The target is a plasmid stabilization system protein from Planctomycetota, or possibly one domain of it. The binder is a nanobody, and its site spans several of the target's strands, their adjoining loops and the edge of a helix.

Target sequence: MKYTVVWSPTAEAKLAELWLESNDRADLTVAADRIDELLRRDAANVGESRSTVSRILIEPPLAILFDTSSDDRLATVWAVWRWTQEPH

Starting nanobody: EVQLVESGGGLVQPGGSLRLSCTTSTSIFSIEWMGWYRQAPGKQRELVASITKGGNASYADSMKGRFTISRDNARNTVFLEMNNLTTEDTAVYYCNAYLVPSDDTISSYWGQGTQVTVSS

A model of the two together, with the target as the first chain:
């Protein structure tokens, strides 16, 4: 494993709220597990940017805001939402 | 409906500067993350710079020191200041924003793009 993944207390609480209110709980669980796996493997190279500052990662039906520290091999999830695909 | 409108593109000489703007139809305070992307002919779209709701800026390594992203909450606008431009910076520049219409949901929105051409 390349990165330690931690979720802030706020992000954990929000995920639990989304899960409890959801009609698609299994899908949310799968997405959360996928997020953890992607960040553990290659947090520096996933999401919308290749920087150490905050980035968005979309794993439907979820999206997260996270950052990384390459020196500490640490990925921190700060926020999570339900993601919807917007038409354009 | 949320709309993002880019402006400030155009033709500039090598070594020149441009300031791109992305103006939203909604309060910029609702924007969790905004990124400037560019796409040159025949190349993949690439992230150039980004800024979070809290004002934290991030830049692609090749843009460090030349580009600056900032936000003006009073005008619902995010800026990209581009300095020391070269012909390799020629591309269509797009803004992309992630907004939270409700506390639980995040959505992605794209502008239509503005052309930047660096030519002698």
């Amino acid at each position: 494993m390349k990165y330690t993944v931690v979720w802030s207390p706020t992000a954990e609480a929000k995920l639990a709220e989304l899960w409890l209110e959801s009609n698609d709980r299994a899908d949310l669980t799968v997405a959360a597990d996928r997020i953890d796996e992607l960040l553990r493997r290659d947090a520096a190279n996933v999401g919308e940017s290749r920087s150490t500052v905050s980035r968005i990662l979309i794993e439907p039906p979820l999206a997260i805001l996270f950052d990384t520290s390459s020196d500490d091999r640490l990925a921190t999830v700060w926020a999570v939402w339900r993601w919807t695909q917007e038409p354009h | 409906e949320v709309q993002l409108v880019e402006s400030g593109g155009g033709l500039v000489q090598p070594g020149g500067s441009l300031r791109l703007s992305c103006t939203t139809s909604t309060s910029i305070f609702s924007i969790e993350w905004m990124g400037w992307y560019r796409q040159a002919p025949g190349k993949q779209r690439e992230l150039v710079a980004s800024i979070t709701k809290g004002g934290n800026a991030s830049y692609a390594d090749s843009m460090k020191g030349r580009f600056t992203i900032s936000r003006d909450n009073a005008r619902n606008t995010v800026f990209l200041e581009m300095n020391n431009l070269t012909t390799e910076d020629t591309a269509v520049y797009y803004c992309n924003a992630y907004l939270v219409p409700s506390d639980d949901t995040i959505s992605s929105y794209w502008g239509q793009g503005t052309q930047v051409t660096v030519s002698s």

Residues are numbered sequentially along each chain, not by an antibody scheme. Nothing here is measured in a lab: every structure and outcome is a computer prediction.

At the start, the nanobody's CDR3 loop runs alongside target Trp81 to Thr84, pairing backbone to backbone, and reaches Lys14 on the target helix. CDR1, CDR2 and framework residues meet the target between Glu48 and Ile58. Each round alters the working design, the best one so far.

What happens with W33L/A57Y/I106Y? In CDR1, Trp33 rests against target Glu48 and Ile56, while Ala57 in CDR2 grazes target Val53. Ile106 in CDR3 lies against target Trp81 and Trp83, with backbone hydrogen bonds to Arg82 and Thr84.

Result: The variant is predicted to bind far worse and cannot be placed reliably on the target. Losing a large ring or crowding in tyrosines could each be responsible. The starting design stays.

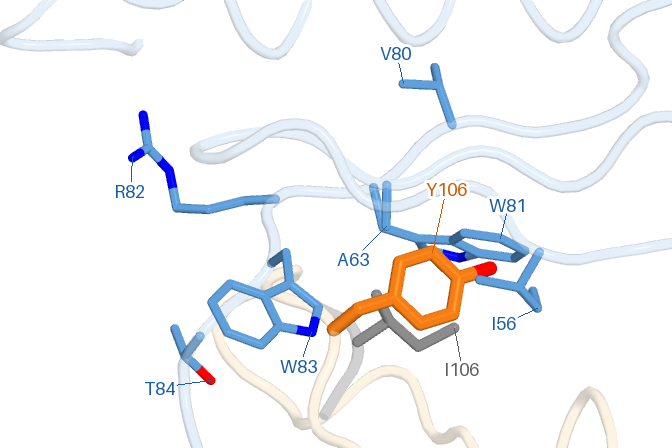
I106Y laid onto the earlier pose near target Ile56, Trp81 and Trp83, with the old side chain gray, the new one orange and target residues blue. Only one of the repeated predictions is pictured each time, with dashes for its possible hydrogen bonds; some don't hold up in repeat predictions, and the text doesn't count them.

How does S58D/I106L fare? Ser58 in CDR2 hydrogen bonds to target Ser51 and touches Val53, and Ile106 sits against the target's Trp81 and Trp83.

Result: The modelled interaction gets stronger, and this becomes the working design. Asp58 touches target Thr52. Leu106 keeps the tryptophan contacts and backbone bonds while also reaching target Ile56 and Ala63. Leucine branches farther from the backbone and may fill this hydrophobic patch better, though either substitution could account for the gain.

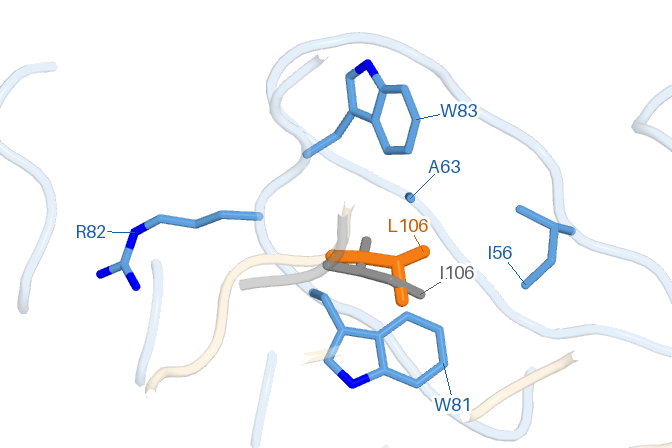
I106L among target Ile56, Ala63, Trp81 and Trp83.

What about W33I alone? Trp33 now hydrogen bonds to the backbone of target Ser54 and leans on Ile56.

Result: Predicted binding is far worse, with no dependable placement, so Trp33 stays. Isoleucine is hydrophobic but, like the leucine tried earlier, lacks the broad ring and hydrogen-bonding NH that this spot probably needs.

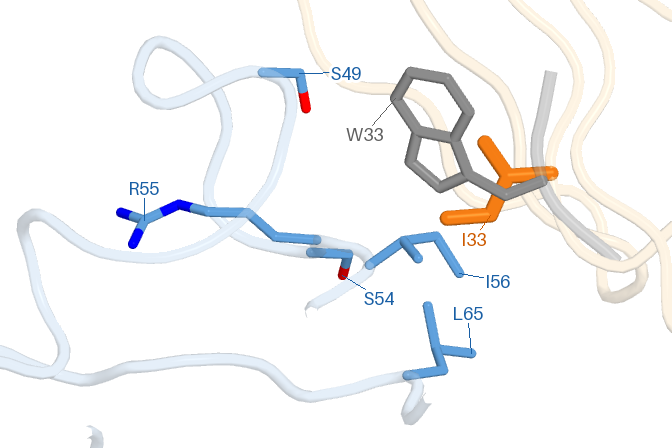
W33I laid onto the earlier pose near target Ser54 and Ile56.

What does S102Y/T105I/S107R do to CDR3? Ser102 has no consistent partner, Thr105 touches target Arg82 and Thr84, and Ser107 skims target Trp83, Thr84, Glu86 and His88.

Result: This variant is predicted to bind worse and is dropped. Tyr102 finds no partner, Ile105 keeps the same neighbours, and Arg107 makes only glancing contact, with no salt bridge to target Glu86. The contacts do not explain the loss.

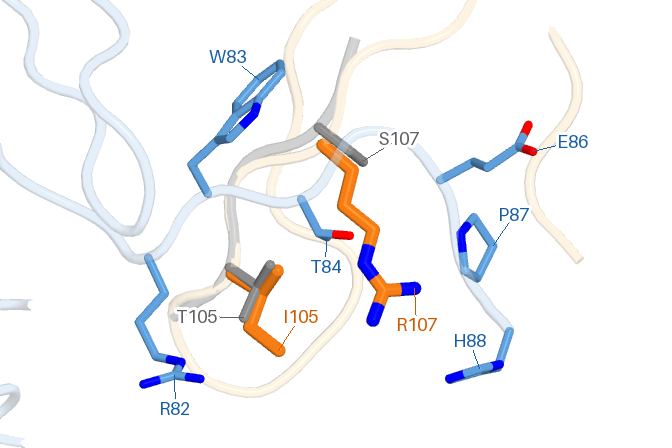
T105I and S107R near target Arg82, Trp83, Thr84 and Glu86.

Does S108N make a difference? Ser108 in CDR3 lies against target Trp83.

Result: Predicted binding is about the same, and the serine stays. Asn108 touches the same ring, suggesting that either small polar side chain will serve.

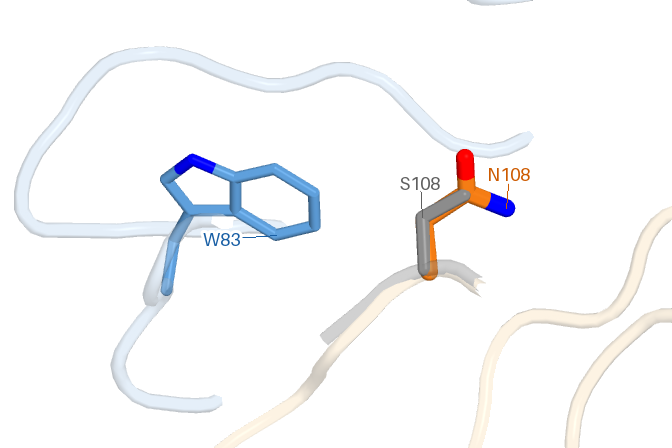
S108N beside target Trp83.

What comes of N56D/Y109F? Asn56 in CDR2 hydrogen bonds to target Ser54, and Tyr109 in CDR3 rests on target Pro87.

Result: The modelled interaction gets much weaker and no convincing pose emerges, so neither is kept. Aspartate replaces a hydrogen bond donor with a negative charge, and phenylalanine removes a hydroxyl. Their effects cannot be separated here.

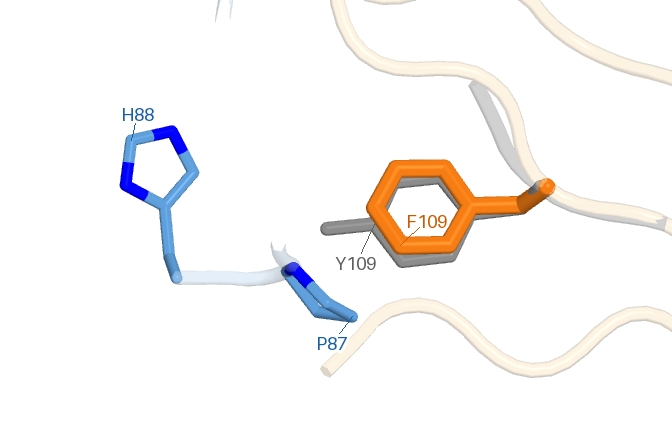
Y109F laid onto the earlier pose near target Pro87 and His88.

How does V100S play out? Val100 in CDR3 sits against target Trp81.

Result: The design is predicted to bind better, and Ser100 is carried forward. It still touches target Trp81 and adds a hydrogen bond to it, while binder Asp103 regains a backbone hydrogen bond to target Lys14. A smaller, polar side chain may let the loop settle more comfortably beside the ring.

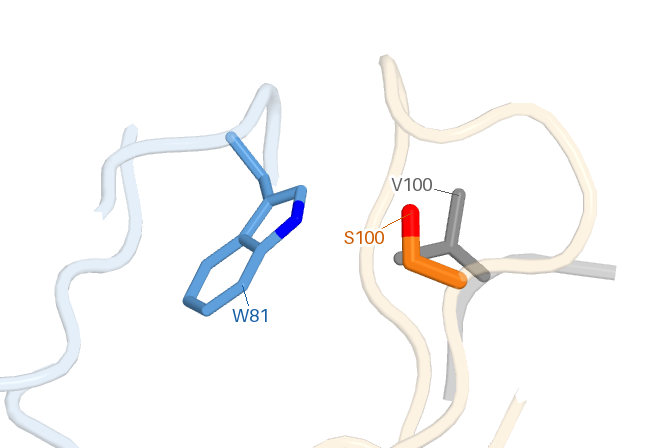
V100S beside target Trp81.

What follows from E32Q/D58S/S108G? Glu32 in CDR1 touches target Trp81, Asp58 contacts target Val53 and hydrogen bonds to its backbone, and Ser108 meets target Trp83.

Result: The modelled interaction weakens, and all three are discarded. Gln32 keeps its contact, but Ser58 loses the hydrogen bond and Gly108 only brushes the target. Binder Ser100 and Leu106 also slip off target Trp81 and Trp83, respectively. The cost may be spread over several positions.

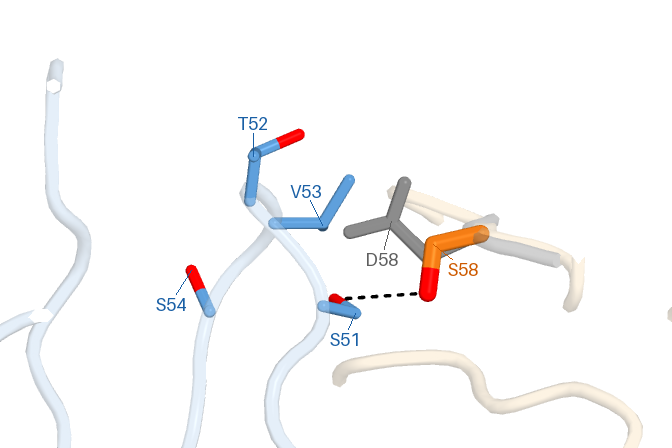
D58S near target Ser51, Thr52, Val53 and Ser54.

What is the effect of S100I/S108T? Ser100 touches and hydrogen bonds to target Trp81, and Ser108 lies against target Trp83.

Result: The pair is predicted to bind far worse and is set aside. Ile100 touches target Trp81 without the hydrogen bond, and Thr108 gains one to target Trp83. The whole nanobody shifts, picking up bonds to target Arg50 but pulling binder Glu32 and Trp33 from their partners. Extra branched bulk beside the tryptophans may force the move.

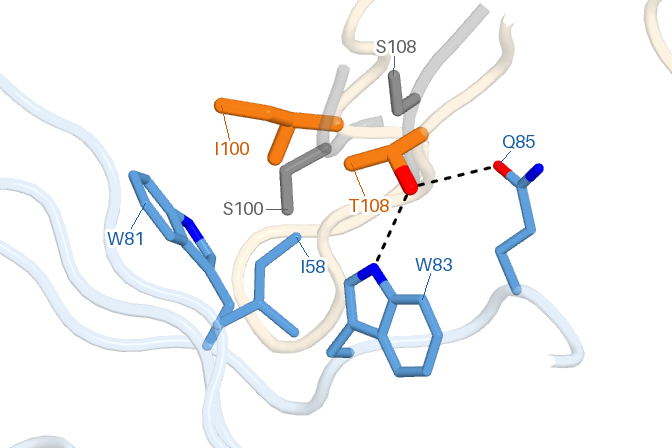
S100I and S108T near target Ile58, Trp81 and Trp83.

Does P101L matter? Pro101 in CDR3 has no lasting contact with the target.

Result: The prediction hardly moves, and the working design stays as it is. Leu101 finds no partner either. Binder Ser100 loses its contact and hydrogen bond with target Trp81 at no evident cost, so that bond may not be the main reason serine helps.

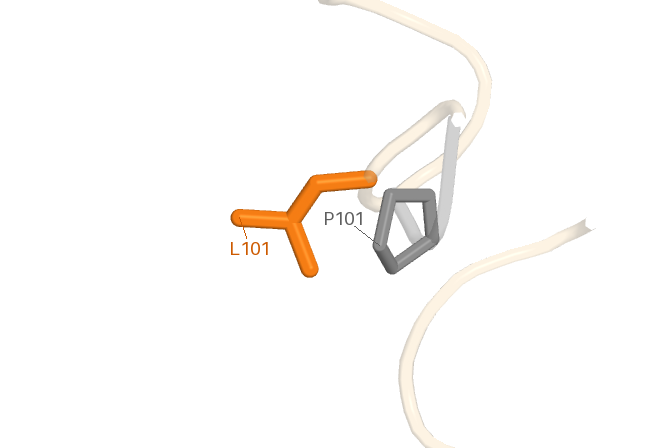
P101L, with no target residue close enough to be drawn.

What about S107A? At this stage Ser107 hydrogen bonds to the backbone of target Thr84.

Result: Predicted binding gets worse, so the serine remains. Ala107 has no hydroxyl for that bond and only grazes target Trp83 and Thr84. Binder Ser100, Asp103 and Leu106 lose contacts too, suggesting that the serine helps steady the loop.

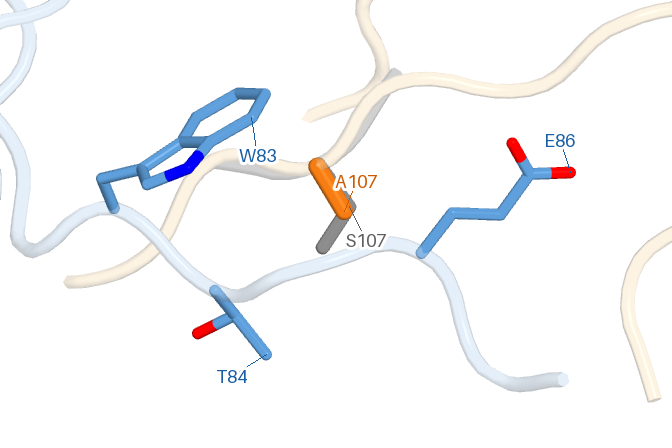
S107A near target Trp83, Thr84 and Glu86.

How does T52I/N56K/P101L turn out? In CDR2, Thr52 lightly touches target Ser54, and Asn56 now has no steady partner. Neither does Pro101.

Result: The modelled interaction strengthens, and all three join the working design. Ile52 edges toward target Leu65, Lys56 comes near target Val53, Ser54 and Asp67, and Leu101 stays clear. Since P101L alone changed little, the CDR2 pair is the likelier source, perhaps through hydrophobic contact and charge attraction, though the new contacts are faint.

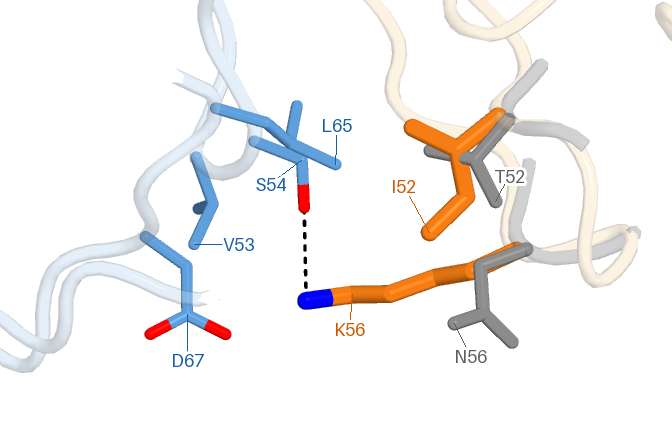
T52I and N56K near target Val53, Ser54, Leu65 and Asp67.

What happens with D58Q? Asp58 touches target Thr52 and hydrogen bonds to the backbone of Val53 and Ser54.

Result: This version is predicted to bind worse, and Asp58 stays. Gln58 touches target Val53 and keeps the Ser54 bond, but loses the Val53 bond and the Thr52 contact. A short carboxylate seems better suited to this stretch of backbone than a longer, neutral amide.

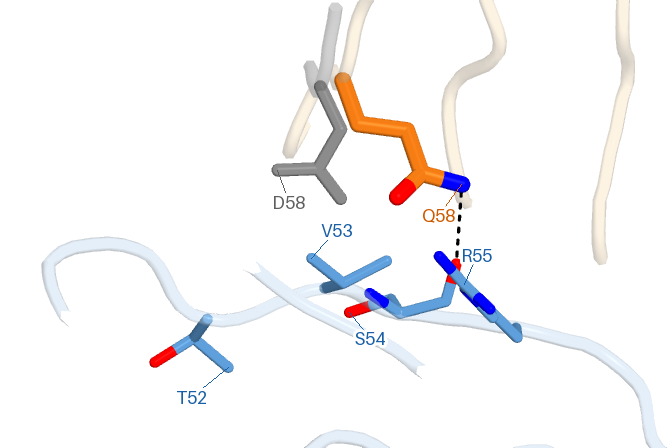
D58Q near target Thr52, Val53 and Ser54.

Does S50T change anything? Ser50 in CDR2 just reaches target Thr52.

Result: The modelled interaction is essentially unchanged, and Ser50 is retained. Threonine makes fuller contact with target Thr52, so there appears to be room for a methyl group but little reward for it.

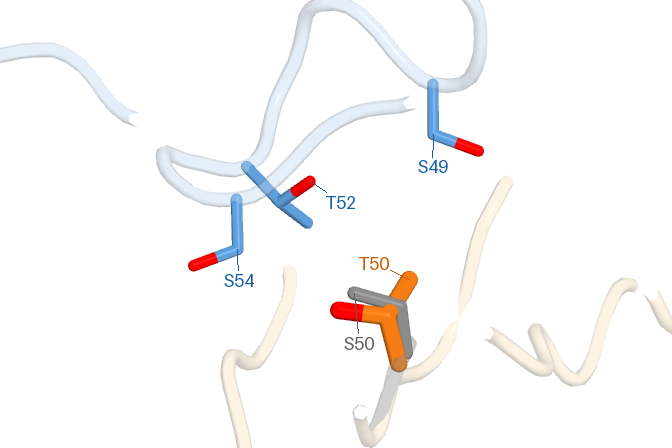
S50T near target Ser49, Thr52 and Ser54.

How does Y109K fare? Tyr109 currently lies against target Glu86.

Result: Predicted binding improves, and Lys109 enters the working design. It rests against target Pro87, while binder Ser107 trades its hydrogen bond to target Thr84 for a simple contact, and Thr105 and Ser108 loosen their hold. A positive charge near target Glu86 may help, but no salt bridge appears, so the reason is uncertain.

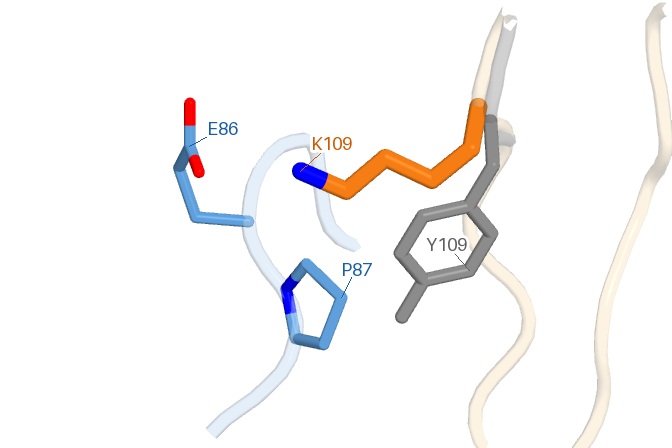
Y109K beside target Glu86 and Pro87.

What does D104T do? Asp104 in CDR3 forms a salt bridge with target Lys14 and pairs its backbone with Arg82, but also sits near the like-charged target Glu17.

Result: The modelled interaction gets weaker, so Asp104 is kept. Thr104 preserves the backbone pairing and touches target Leu18, and binder Asp103 takes over both the salt bridge and the closeness to Glu17. The bridge is apparently worth more when made from position 104.

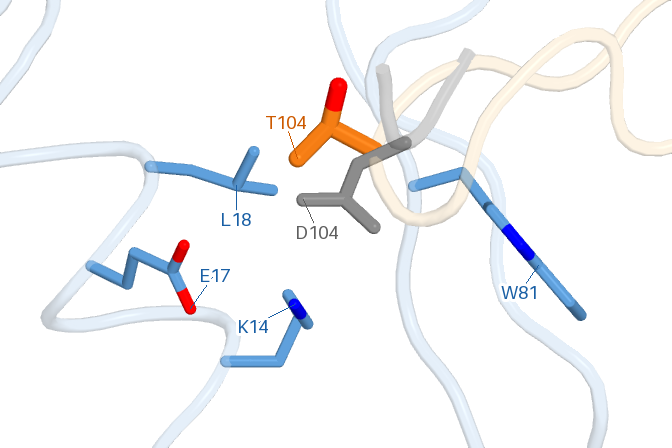
D104T near target Lys14, Glu17 and Leu18.

What comes of D58N/S107R/S108F? Asp58 touches target Thr52 and bonds to the Val53 backbone, Ser107 meets target Thr84 and Pro87, and Ser108 skims target Trp83.

Result: The variant is predicted to bind much worse, has no trustworthy pose and is dropped. Removing the charge at 58 and replacing both serines with bulky residues are each plausible causes.

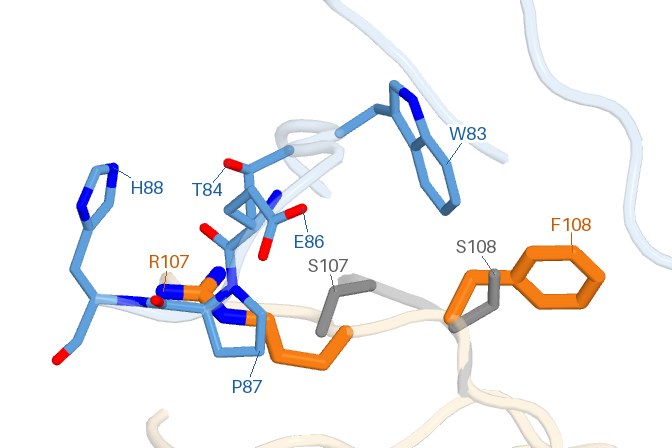
S107R and S108F laid onto the earlier pose near target Trp83, Thr84, Glu86 and Pro87.

What about E32Q on its own? Glu32 still sits against target Trp81.

Result: Predicted binding is worse, and Glu32 stays. Gln32 touches the same ring, while binder Ser100 loses it and other CDR3 residues gain contacts. The charge may matter, but the contacts do not show why.

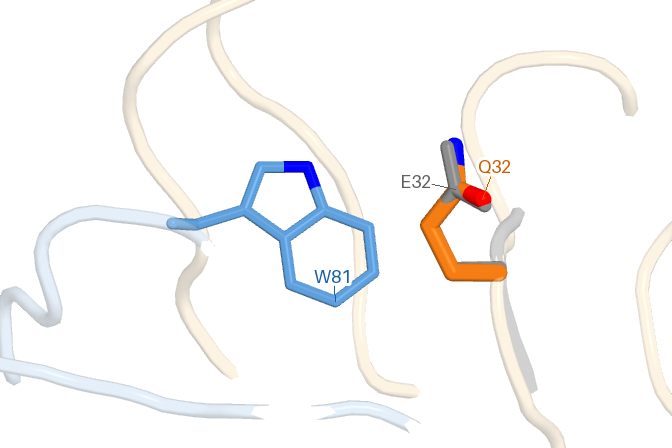
E32Q beside target Trp81.

The best design overall carries T52I/N56K/S58D/V100S/P101L/I106L/Y109K. It has a confidently modelled interface and is predicted to bind far better than the starting nanobody.

Final nanobody: EVQLVESGGGLVQPGGSLRLSCTTSTSIFSIEWMGWYRQAPGKQRELVASIIKGGKADYADSMKGRFTISRDNARNTVFLEMNNLTTEDTAVYYCNAYLSLSDDTLSSKWGQGTQVTVSS

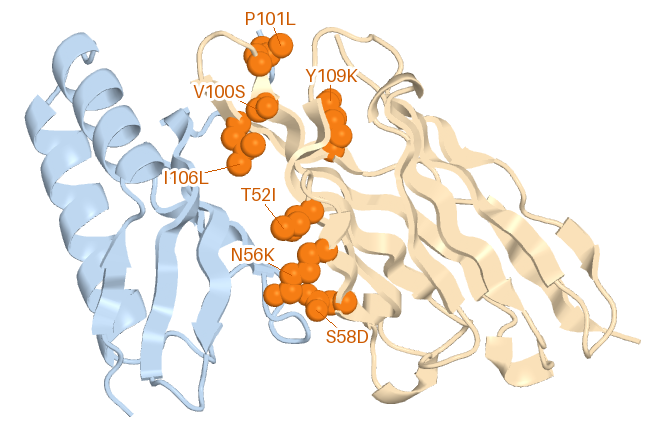
The whole final complex, with the target pale blue, the binder pale orange and side chains that differ from the start as orange spheres.

For this target, the predictions favor a CDR3 that pairs its backbone with target Arg82 and Thr84 and sets a hydrophobic side chain, here Leu106, against target Ile56, Trp81 and Trp83. Binder Trp33 supplies a broad ring and a hydrogen bond donor close by. Tyr98 also covers this patch, though it was never varied.

Around that core, the predictions favor short acids on the binder: Asp58 for the target backbone at Val53, and Asp104 for target Lys14. They prefer Glu32 and a small Ser100 beside target Trp81, Ser107 by target Thr84, and Lys109 by target Pro87. Ile52 against target Leu65 and Lys56 nearby are supported only as part of a group, while binder positions 50, 101 and 108 each tolerate an alternative.

The predictions argue against swapping Trp33 for an aliphatic residue, neutralizing the binder's acids at 32, 58 or 104, or removing the hydroxyl at 107. Added bulk at 100, 107 or 108 also looks risky, although that evidence comes from combined substitutions.